Scientist: The target is a putative signal transducing protein from Gillisia: MNFITVFSTPNSFQIAIIRNLFDMEGIAYRIFDDVMNSAAGIAGLGNHGVRVQVSEDDYIKARYIIDKAEF

The starting nanobody, numbered sequentially like the target, is: EVQLVESGGGLVQPGGSLRLSCAASGRYSSLIAMGWFRQAPGKGRELVASISLGTGRTYYPDSVEGRFTISRDNAKRMVYLQMNSLRAEDTAVYYCAADSPYSYGYGYEYWGQGTQVTVSS

The predicted pose of the binder on its target:
């Protein structure tokens, strides 16, 4: 089962919203934040922040949910 | 780059059917999903069908569930929308759109020019 990025954002509020929406819909997801808390802190904006990934089978539904959230 | 061209729109009576086609050219293999959106006068653009190009998985909002069917032919670089049991409220410009992994969830990246569908007696 392949997971692909459905959304990427440095905004922690958006991540919290996405987690709640995906939990309500039963969508399995992975959250990747490659930037550790260091002197550079949230400088991980180079990766477009935090990546949210879902399975290929869930991508279409997850994409729709994100579009409806209107970030 | 990907280019999308819609066809198949027209005037049809309520209860009738139309089939829209979307021809894609360019870097088709980079696309992960395609969809059909519609926009009626004075309203926002709304999704009516989407399909994963890799898995064939589909999605429909409740307003068209059971009446519209999206399908794909990757070999011909075509996506189709079969619209049955058409109603006056289905009148809109219909747009084909394509999503790539590089959009990062910020909307569909590629759009066609649209094709008019009018349902009227």
């Amino acid at each position: 089962m392949n997971f692909i990025t459905v959304f990427s954002t440095p905004n922690s509020f958006q991540i919290a919203i996405i987690r709640n929406l995906f939990d309500m819909e039963g969508i399995a997801y992975r959250i990747f934040d490659d930037v550790m808390n260091s002197a550079a802190g949230i400088a991980g904006l180079g990766n477009h922040g935090v990546r949210v990934q879902v399975s290929e089978d869930d991508y279409i539904k997850a994409r729709y949910i994100i579009d409806k959230a209107e970030f | 780059e990907v280019q999308l061209v819609e066809s198949g729109g027209g005037l049809v009576q309520p209860g009738g059917s139309l089939r829209l086609s979307c021809a894609a050219s360019g870097r088709y293999s980079s696309l992960i999903a395609m969809g059909w959106f519609r926009q009626a006068p004075g309203k926002g653009r709304e999704l009516v069908a989407s399909i994963s190009l890799g898995t064939g998985r589909t999605y429909y909002p409740d307003s068209v569930e059971g009446r519209f069917t999206i399908s794909r032919d990757n070999a011909k670089r075509m996506v189709y929308l079969q619209m049955n049991s058409l109603r006056a409220e289905d009148t809109a410009v219909y747009y084909c759109a394509a999503d790539s992994p590089y959009s990062y969830g910020y909307g569909y990246e590629y759009w066609g020019q649209g094709t008019q569908v009018t349902v009227s007696s």

Colleague: The structures and outcomes we discuss are computed predictions, plausible but unconfirmed by measurement.

Scientist: In the binder's CDR3, Asp99 hydrogen-bonds to target Tyr59 and forms a salt bridge with target Arg63. Should D99E be considered a gain-of-binding mutation?

Colleague: No, it is predicted to lose binding. The mutant has no reliable pose. Glutamate keeps the charge, so its extra length may be the difficulty.

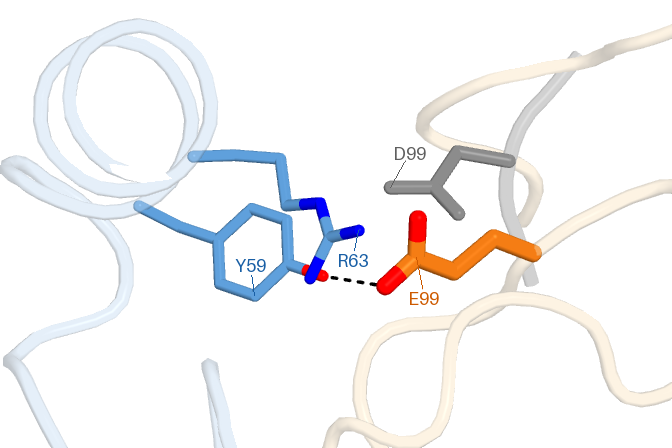
D99E is shown by target Tyr59 and Arg63, with the old side chain gray, the new one orange and target residues blue. These views use one predicted model apiece and draw its polar contacts as dashes; a bond that most other predictions lack is treated as absent in the text.

Scientist: The backbone of CDR3 Gly107 hydrogen-bonds to target Arg63. Is G107N a poorer binder than the baseline?

Colleague: Yes, poorer in the prediction. Its placement on the target is uncertain. Glycine allows unusual backbone angles, which the loop may need to reach that arginine.

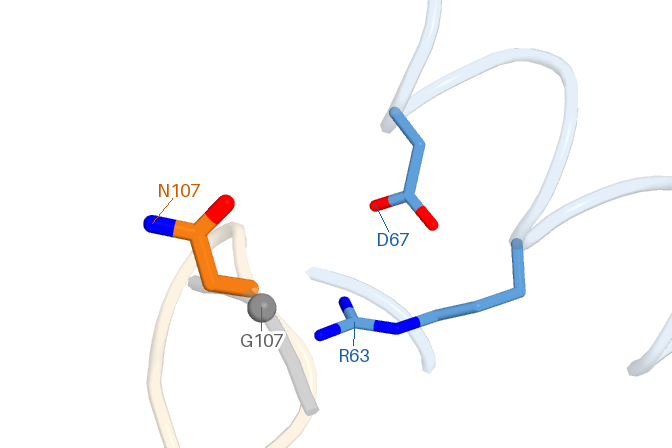
G107N is shown with target Arg63 and Asp67.

Scientist: Next door, binder Tyr108 only grazes target Arg63 and Asp67. If we introduce Y108F, should the binder improve?

Colleague: No, expect a decline. No convincing complex emerges. Only the hydroxyl is removed, which suggests it matters, though those faint contacts don't explain how.

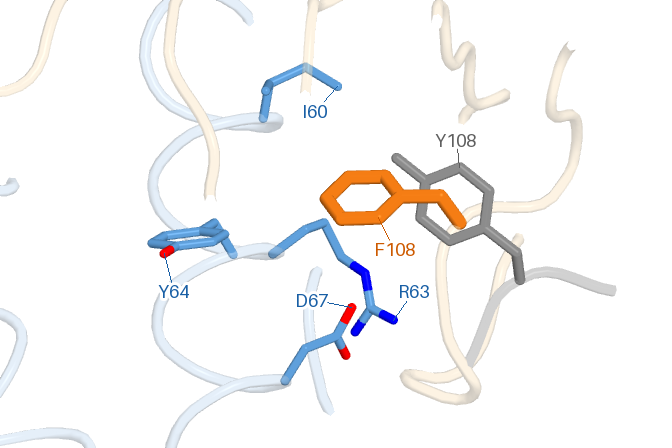
Y108F is shown with target Ile60, Arg63, Tyr64 and Asp67.

Scientist: Ile32 in CDR1 rests against target Tyr59. Is I32M stronger or weaker than the baseline?

Colleague: Weaker, as modelled, with no dependable pose. Methionine is also hydrophobic, so the compact, branched shape of isoleucine may be what suits that ring.

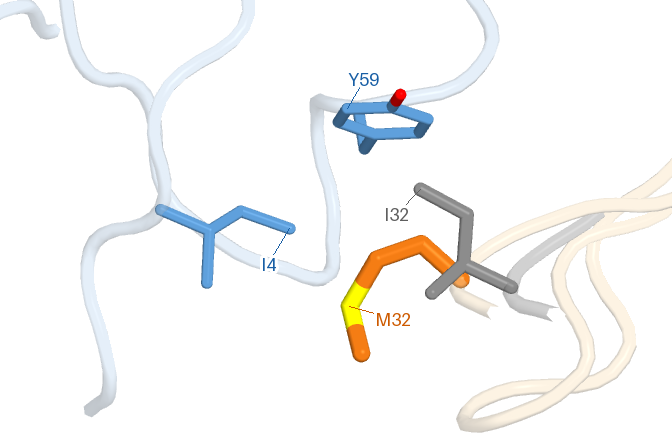
I32M is shown with target Ile4 and Tyr59.

Scientist: The binder's own Tyr59, in CDR2, lies against target Ile60 and Tyr64. Is it fair to say Y59I outperforms the baseline?

Colleague: Yes, it is predicted to bind better, and it becomes the baseline. Ile59 keeps both contacts and adds target Lys61, perhaps because a smaller aliphatic group fits this helix face more closely.

Elsewhere, binder Asp99 now packs against target Tyr59 but loses its salt bridge, and binder Ser52 eases off target Ile60. The backbone of binder Tyr104 still hydrogen-bonds to target Ser8, though no longer to its backbone.

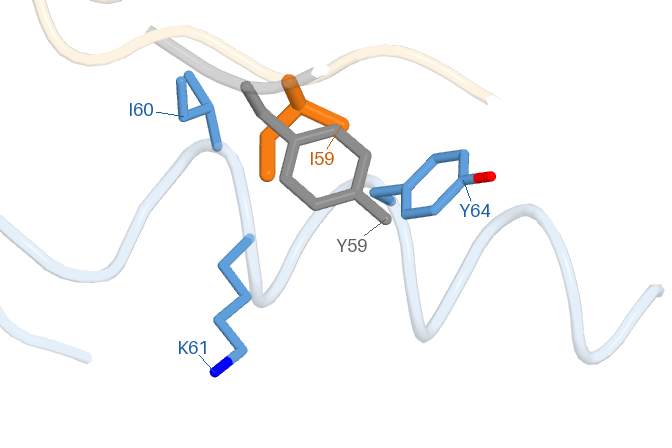
Y59I is shown with target Ile60, Lys61 and Tyr64.

Scientist: Pro101 in CDR3 has no lasting contact with the target. Does P101R count as a gain of binding?

Colleague: Yes, a computed gain, so the baseline is now Y59I/P101R. Arg101 makes no lasting contact either, but binder Ala33 now meets target Tyr59. Replacing a rigid proline may let the loop settle differently, although the contacts leave the cause open.

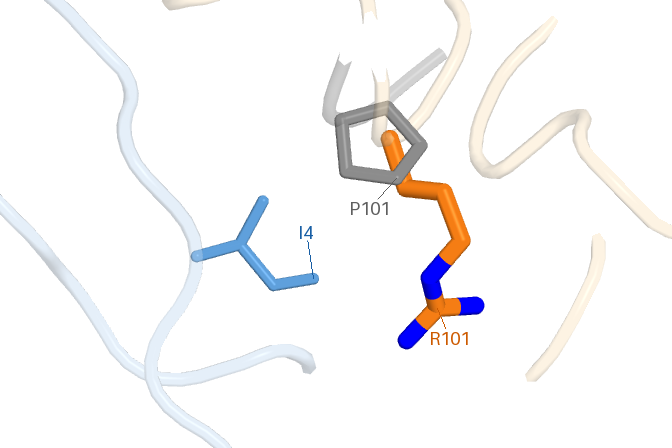
P101R is shown with target Ile4.

Scientist: In this baseline, binder Tyr108 leans on target Arg63. Is Y108G a poorer binder?

Colleague: Yes, it is predicted to be far poorer. The mutant cannot be placed with confidence. An aromatic ring offers arginine a broad surface to lie against, and glycine presumably removes that support while loosening the loop.

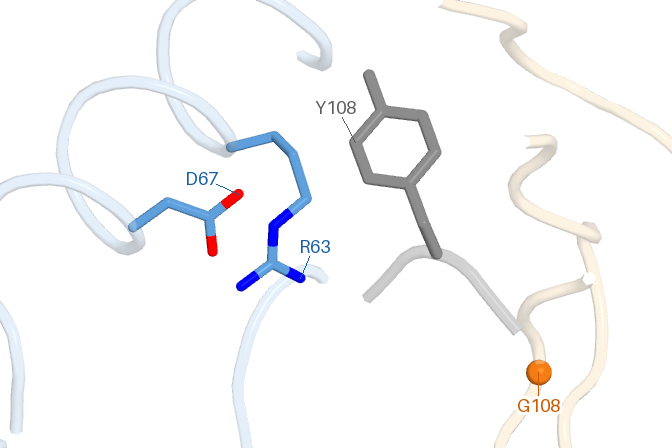
Y108G is laid onto the earlier design's pose, beside target Arg63 and Asp67.

Scientist: Ser52 in CDR2 just brushes target Glu56 and Ile60. Should we expect S52R to improve things?

Colleague: No, expect a steep decline. There is no trustworthy pose. Arginine could in principle pair with the glutamate, but there may be too little room for it here.

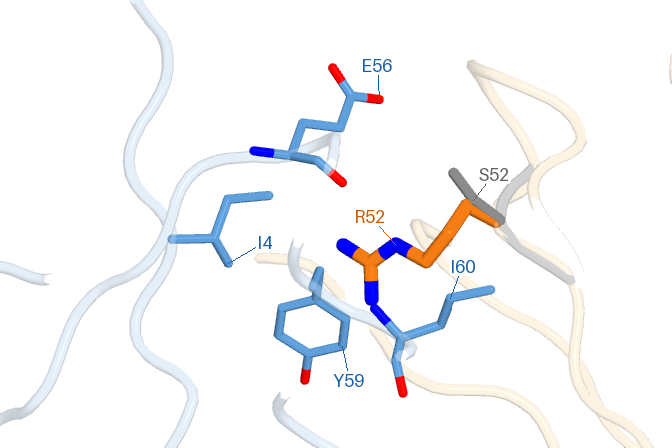
S52R is laid onto the earlier design's pose, beside target Ile4, Glu56, Tyr59 and Ile60.

Scientist: Ser50, also in CDR2, lightly touches target Ile60. Does S50R bind more strongly or more weakly?

Colleague: Much more weakly, by prediction. Again no clear binding arrangement appears. A long, charged side chain probably fits badly beside that hydrophobic part of the helix.

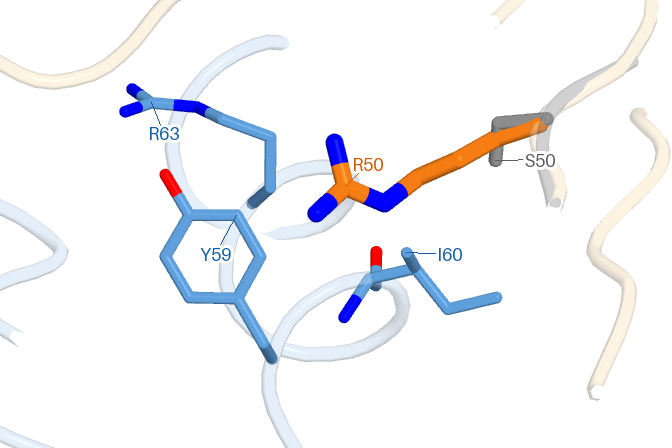
S50R is laid onto the earlier design's pose, beside target Tyr59, Ile60 and Arg63.

Scientist: Binder Ile32 now contacts both Ile4 and Tyr59 of the target. Would you say I32N outperforms the baseline?

Colleague: No, its modelled binding falls far short. Asn32 keeps target Tyr59 but loses Ile4. Packing also disappears between binder Ala33, Thr55 and Tyr108 and target Tyr59, Asp57 and Arg63, respectively. A polar amide seems a poor substitute on this nonpolar patch, with effects reaching all three loops.

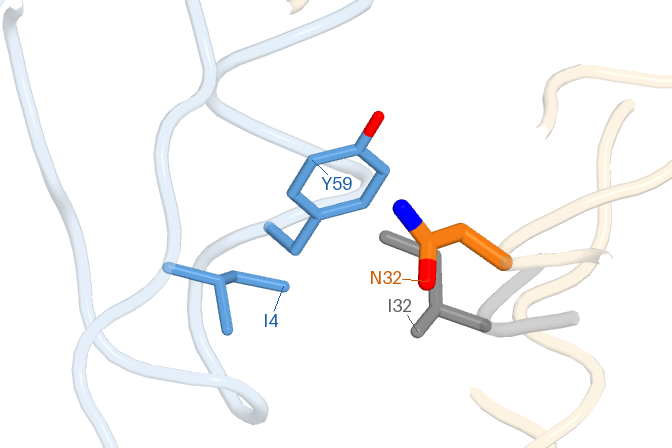
I32N is shown with target Ile4 and Tyr59.

Scientist: Ile51 in CDR2 makes only glancing contact with target Ile60. Is I51L a gain-of-binding mutant?

Colleague: No, it loses binding in the prediction. Leu51 has the same faint contact, while binder Ala33 comes away from target Tyr59. The altered branching may disturb the nanobody's own packing.

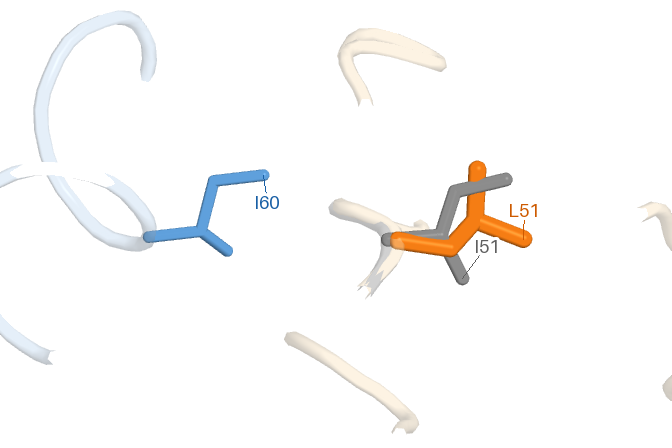
I51L is shown with target Ile60.

Scientist: Binder Asp99 both hydrogen-bonds to and packs against target Tyr59. Is D99W poorer than the baseline?

Colleague: Yes, its expected binding is far poorer. No reliable complex forms in the model. Tryptophan removes the carboxylate and adds bulk, and since glutamate also did worse, the site seems to prefer a short hydrogen-bond acceptor.

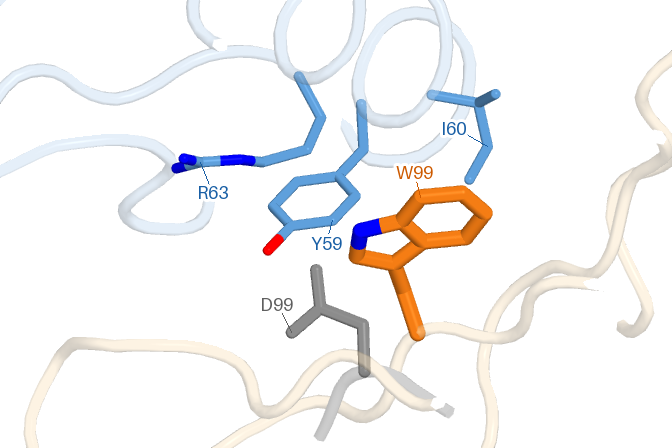
D99W is shown with target Tyr59, Ile60 and Arg63.

Scientist: Back at binder Tyr108, which rests on target Arg63, should introducing Y108H improve binding?

Colleague: No, expect a large decline. The pose is unresolved. Histidine's smaller ring may not support the arginine as tyrosine does, and together with phenylalanine it suggests that aromaticity alone is insufficient.

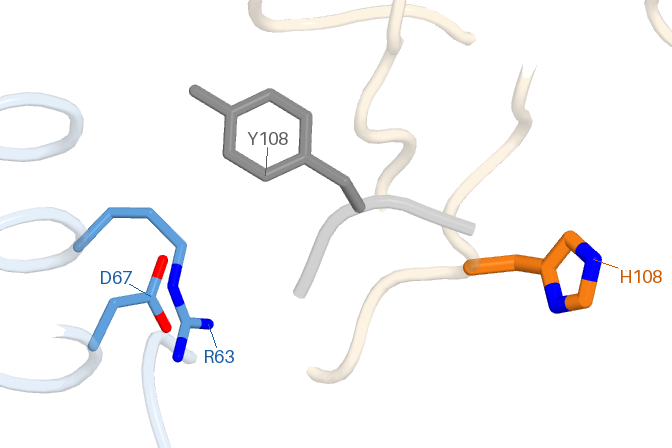
Y108H is laid onto the earlier design's pose, beside target Arg63 and Asp67.

Scientist: I32T replaces the CDR1 isoleucine that touches target Ile4 and Tyr59. Stronger or weaker?

Colleague: Far weaker, as computed, and without a credible pose. Threonine keeps the branching but is smaller and polar. Taken with methionine and asparagine, it implies that both shape and hydrophobicity matter here.

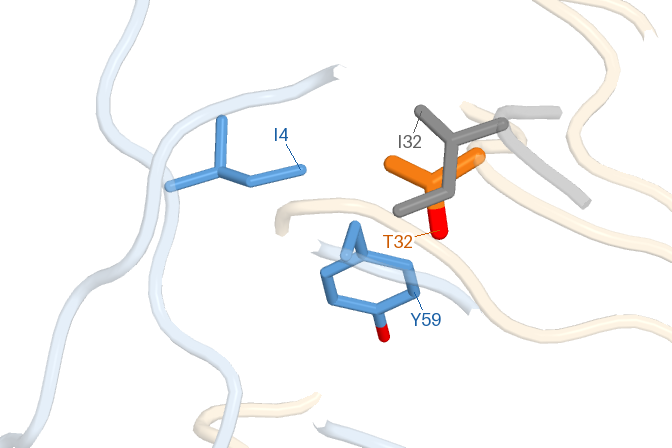
I32T is shown with target Ile4 and Tyr59.

Scientist: Tyr106 in CDR3 only skims target His48 and Arg63 in this baseline. Is it accurate to say Y106H outperforms it?

Colleague: Yes, predicted binding improves, making Y59I/P101R/Y106H the baseline. His106 merely brushes target Arg63. Binder Ala33 loses its contact with target Tyr59, and binder Tyr104 loses its backbone hydrogen bond to target Ser8, so the contacts don't account for the gain.

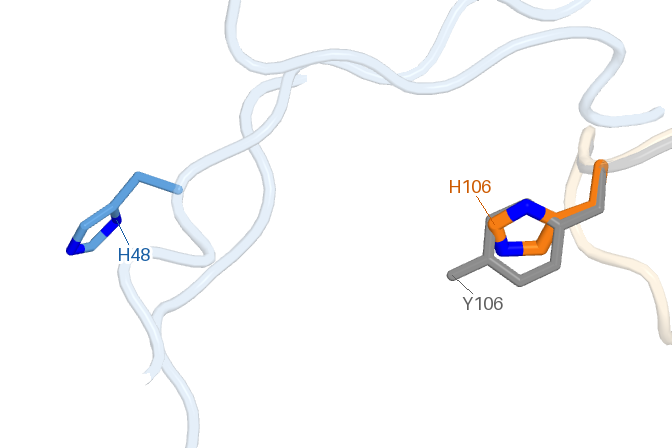
Y106H is shown with target His48.

Scientist: Binder Tyr108 still lies against target Arg63. Should Y108R be considered a gain of binding?

Colleague: No, it is a heavy predicted loss. The mutant finds no settled position. It removes the ring and puts a positive charge near another, so repulsion may add to the cost seen with the other replacements of this tyrosine.

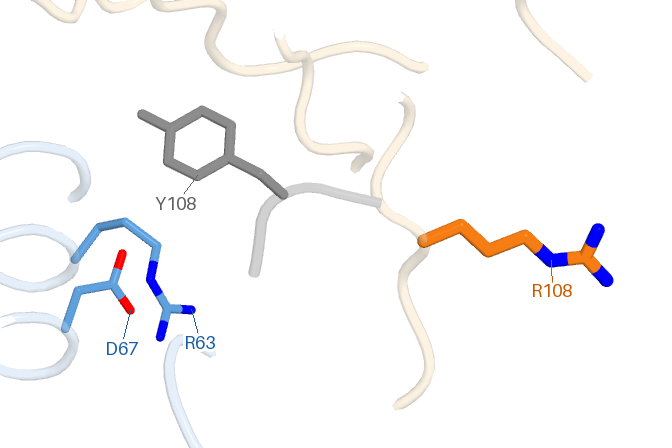
Y108R is laid onto the earlier design's pose, beside target Arg63 and Asp67.

Scientist: Gly105 in CDR3 hydrogen-bonds to target Arg63 through its backbone. Is G105M a poorer binder than the baseline?

Colleague: Yes, far poorer as modelled. Met105 keeps that bond, and binder Tyr104 and His106 gain packing with target Thr5 and Phe7, respectively, while binder Ser52 loses target Ile60. Those changes don't readily explain the drop. Perhaps a side chain here strains the loop.

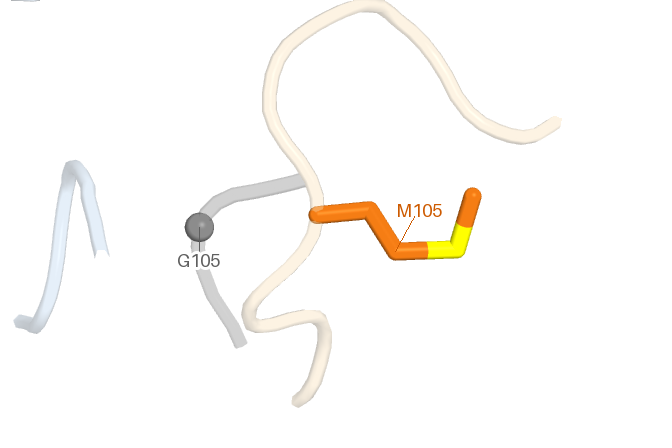
G105M is shown with the old binder laid onto the new pose and no target residue near enough to draw.

Scientist: Binder Gly107 now scarcely reaches target Arg63. If we introduce G107Y, should we expect improvement?

Colleague: No, expect a sharp decline. Tyr107 does pack against target Arg63 and Ile66, and binder Ala33 regains target Tyr59, but binder Thr55 leaves target Glu56. As with asparagine, losing glycine's flexibility may be the problem, and the added contacts don't compensate.

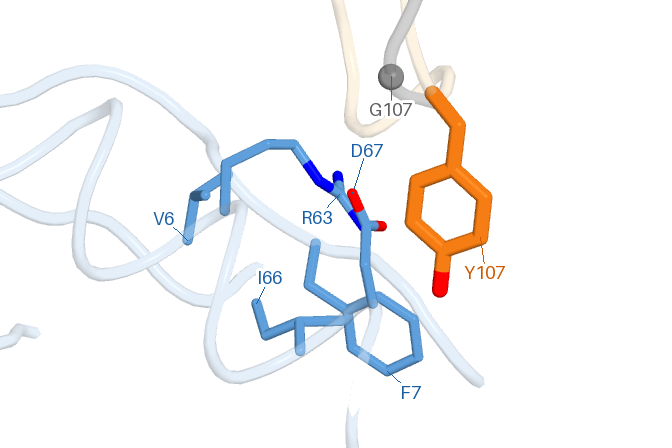
G107Y is shown with target Val6, Phe7, Arg63, Ile66 and Asp67.

Scientist: Binder Asp99 still hydrogen-bonds to and rests against target Tyr59, without its original salt bridge. On this baseline, is D99E stronger or weaker?

Colleague: Much weaker, according to the prediction. Glu99 keeps both interactions with target Tyr59 and restores the salt bridge to target Arg63, but binder Ile32 loses target Ile4. The longer side chain may nudge CDR1 off its patch, at a cost greater than the ion pair repays.

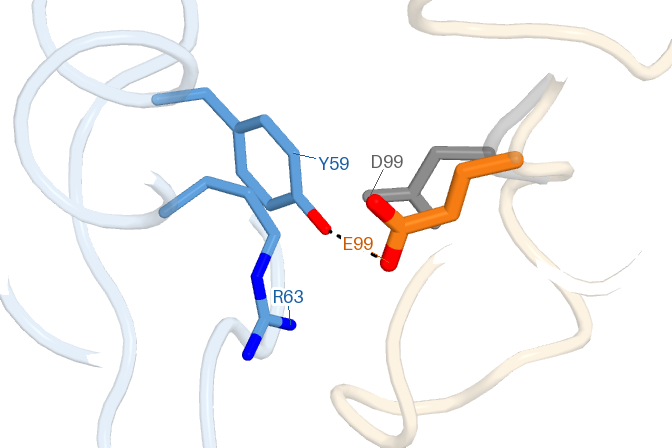
D99E is shown with target Tyr59 and Arg63.

Scientist: Which design comes out best overall?

Colleague: Y59I/P101R/Y106H, which is predicted to bind far better than the starting nanobody, with moderate confidence in its modelled interface. Its sequence is: EVQLVESGGGLVQPGGSLRLSCAASGRYSSLIAMGWFRQAPGKGRELVASISLGTGRTIYPDSVEGRFTISRDNAKRMVYLQMNSLRAEDTAVYYCAADSRYSYGHGYEYWGQGTQVTVSS

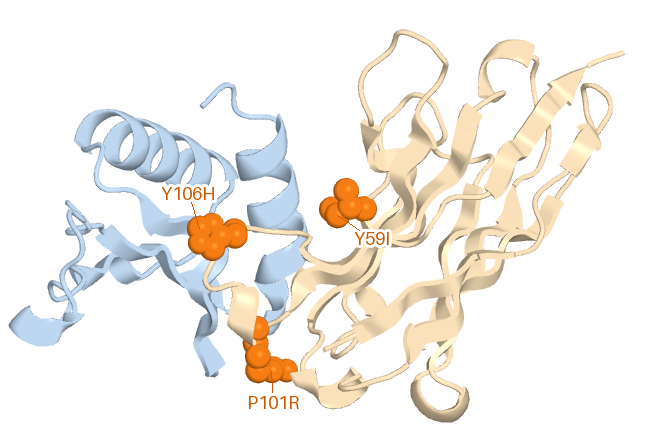
The whole final complex shows the target in pale blue and the binder in pale orange, with side chains that differ from the start as orange spheres.

Scientist: So what does this target want from a binder?

Colleague: The predictions favor close-fitting hydrophobic side chains along its helix. Binder Ile59 covers target Ile60, Lys61 and Tyr64, with framework Leu47 also against Tyr64, while binder Ile32 spans target Ile4 and Tyr59. In CDR2, Ser52 meets target Ile60 and Thr55 meets target Glu56. Binder Arg57 lies against target Asp57 and Ile60 and hydrogen-bonds to the Asp57 backbone.

In CDR3, they favor a short aspartate at 99 to bond with target Tyr59, and the Gly105 backbone and Tyr108 ring to hold target Arg63. Arginine at 101 and histidine at 106 are preferred too, though neither has a firm target contact.

They argue against arginine at binder positions 50 and 52, leucine at 51, larger residues at 99, 105 and 107, and replacing Ile32 or Tyr108, even with similar residues. On this surface, an extra contact or salt bridge can accompany much weaker predicted binding, so preserving the existing fit appears to matter more.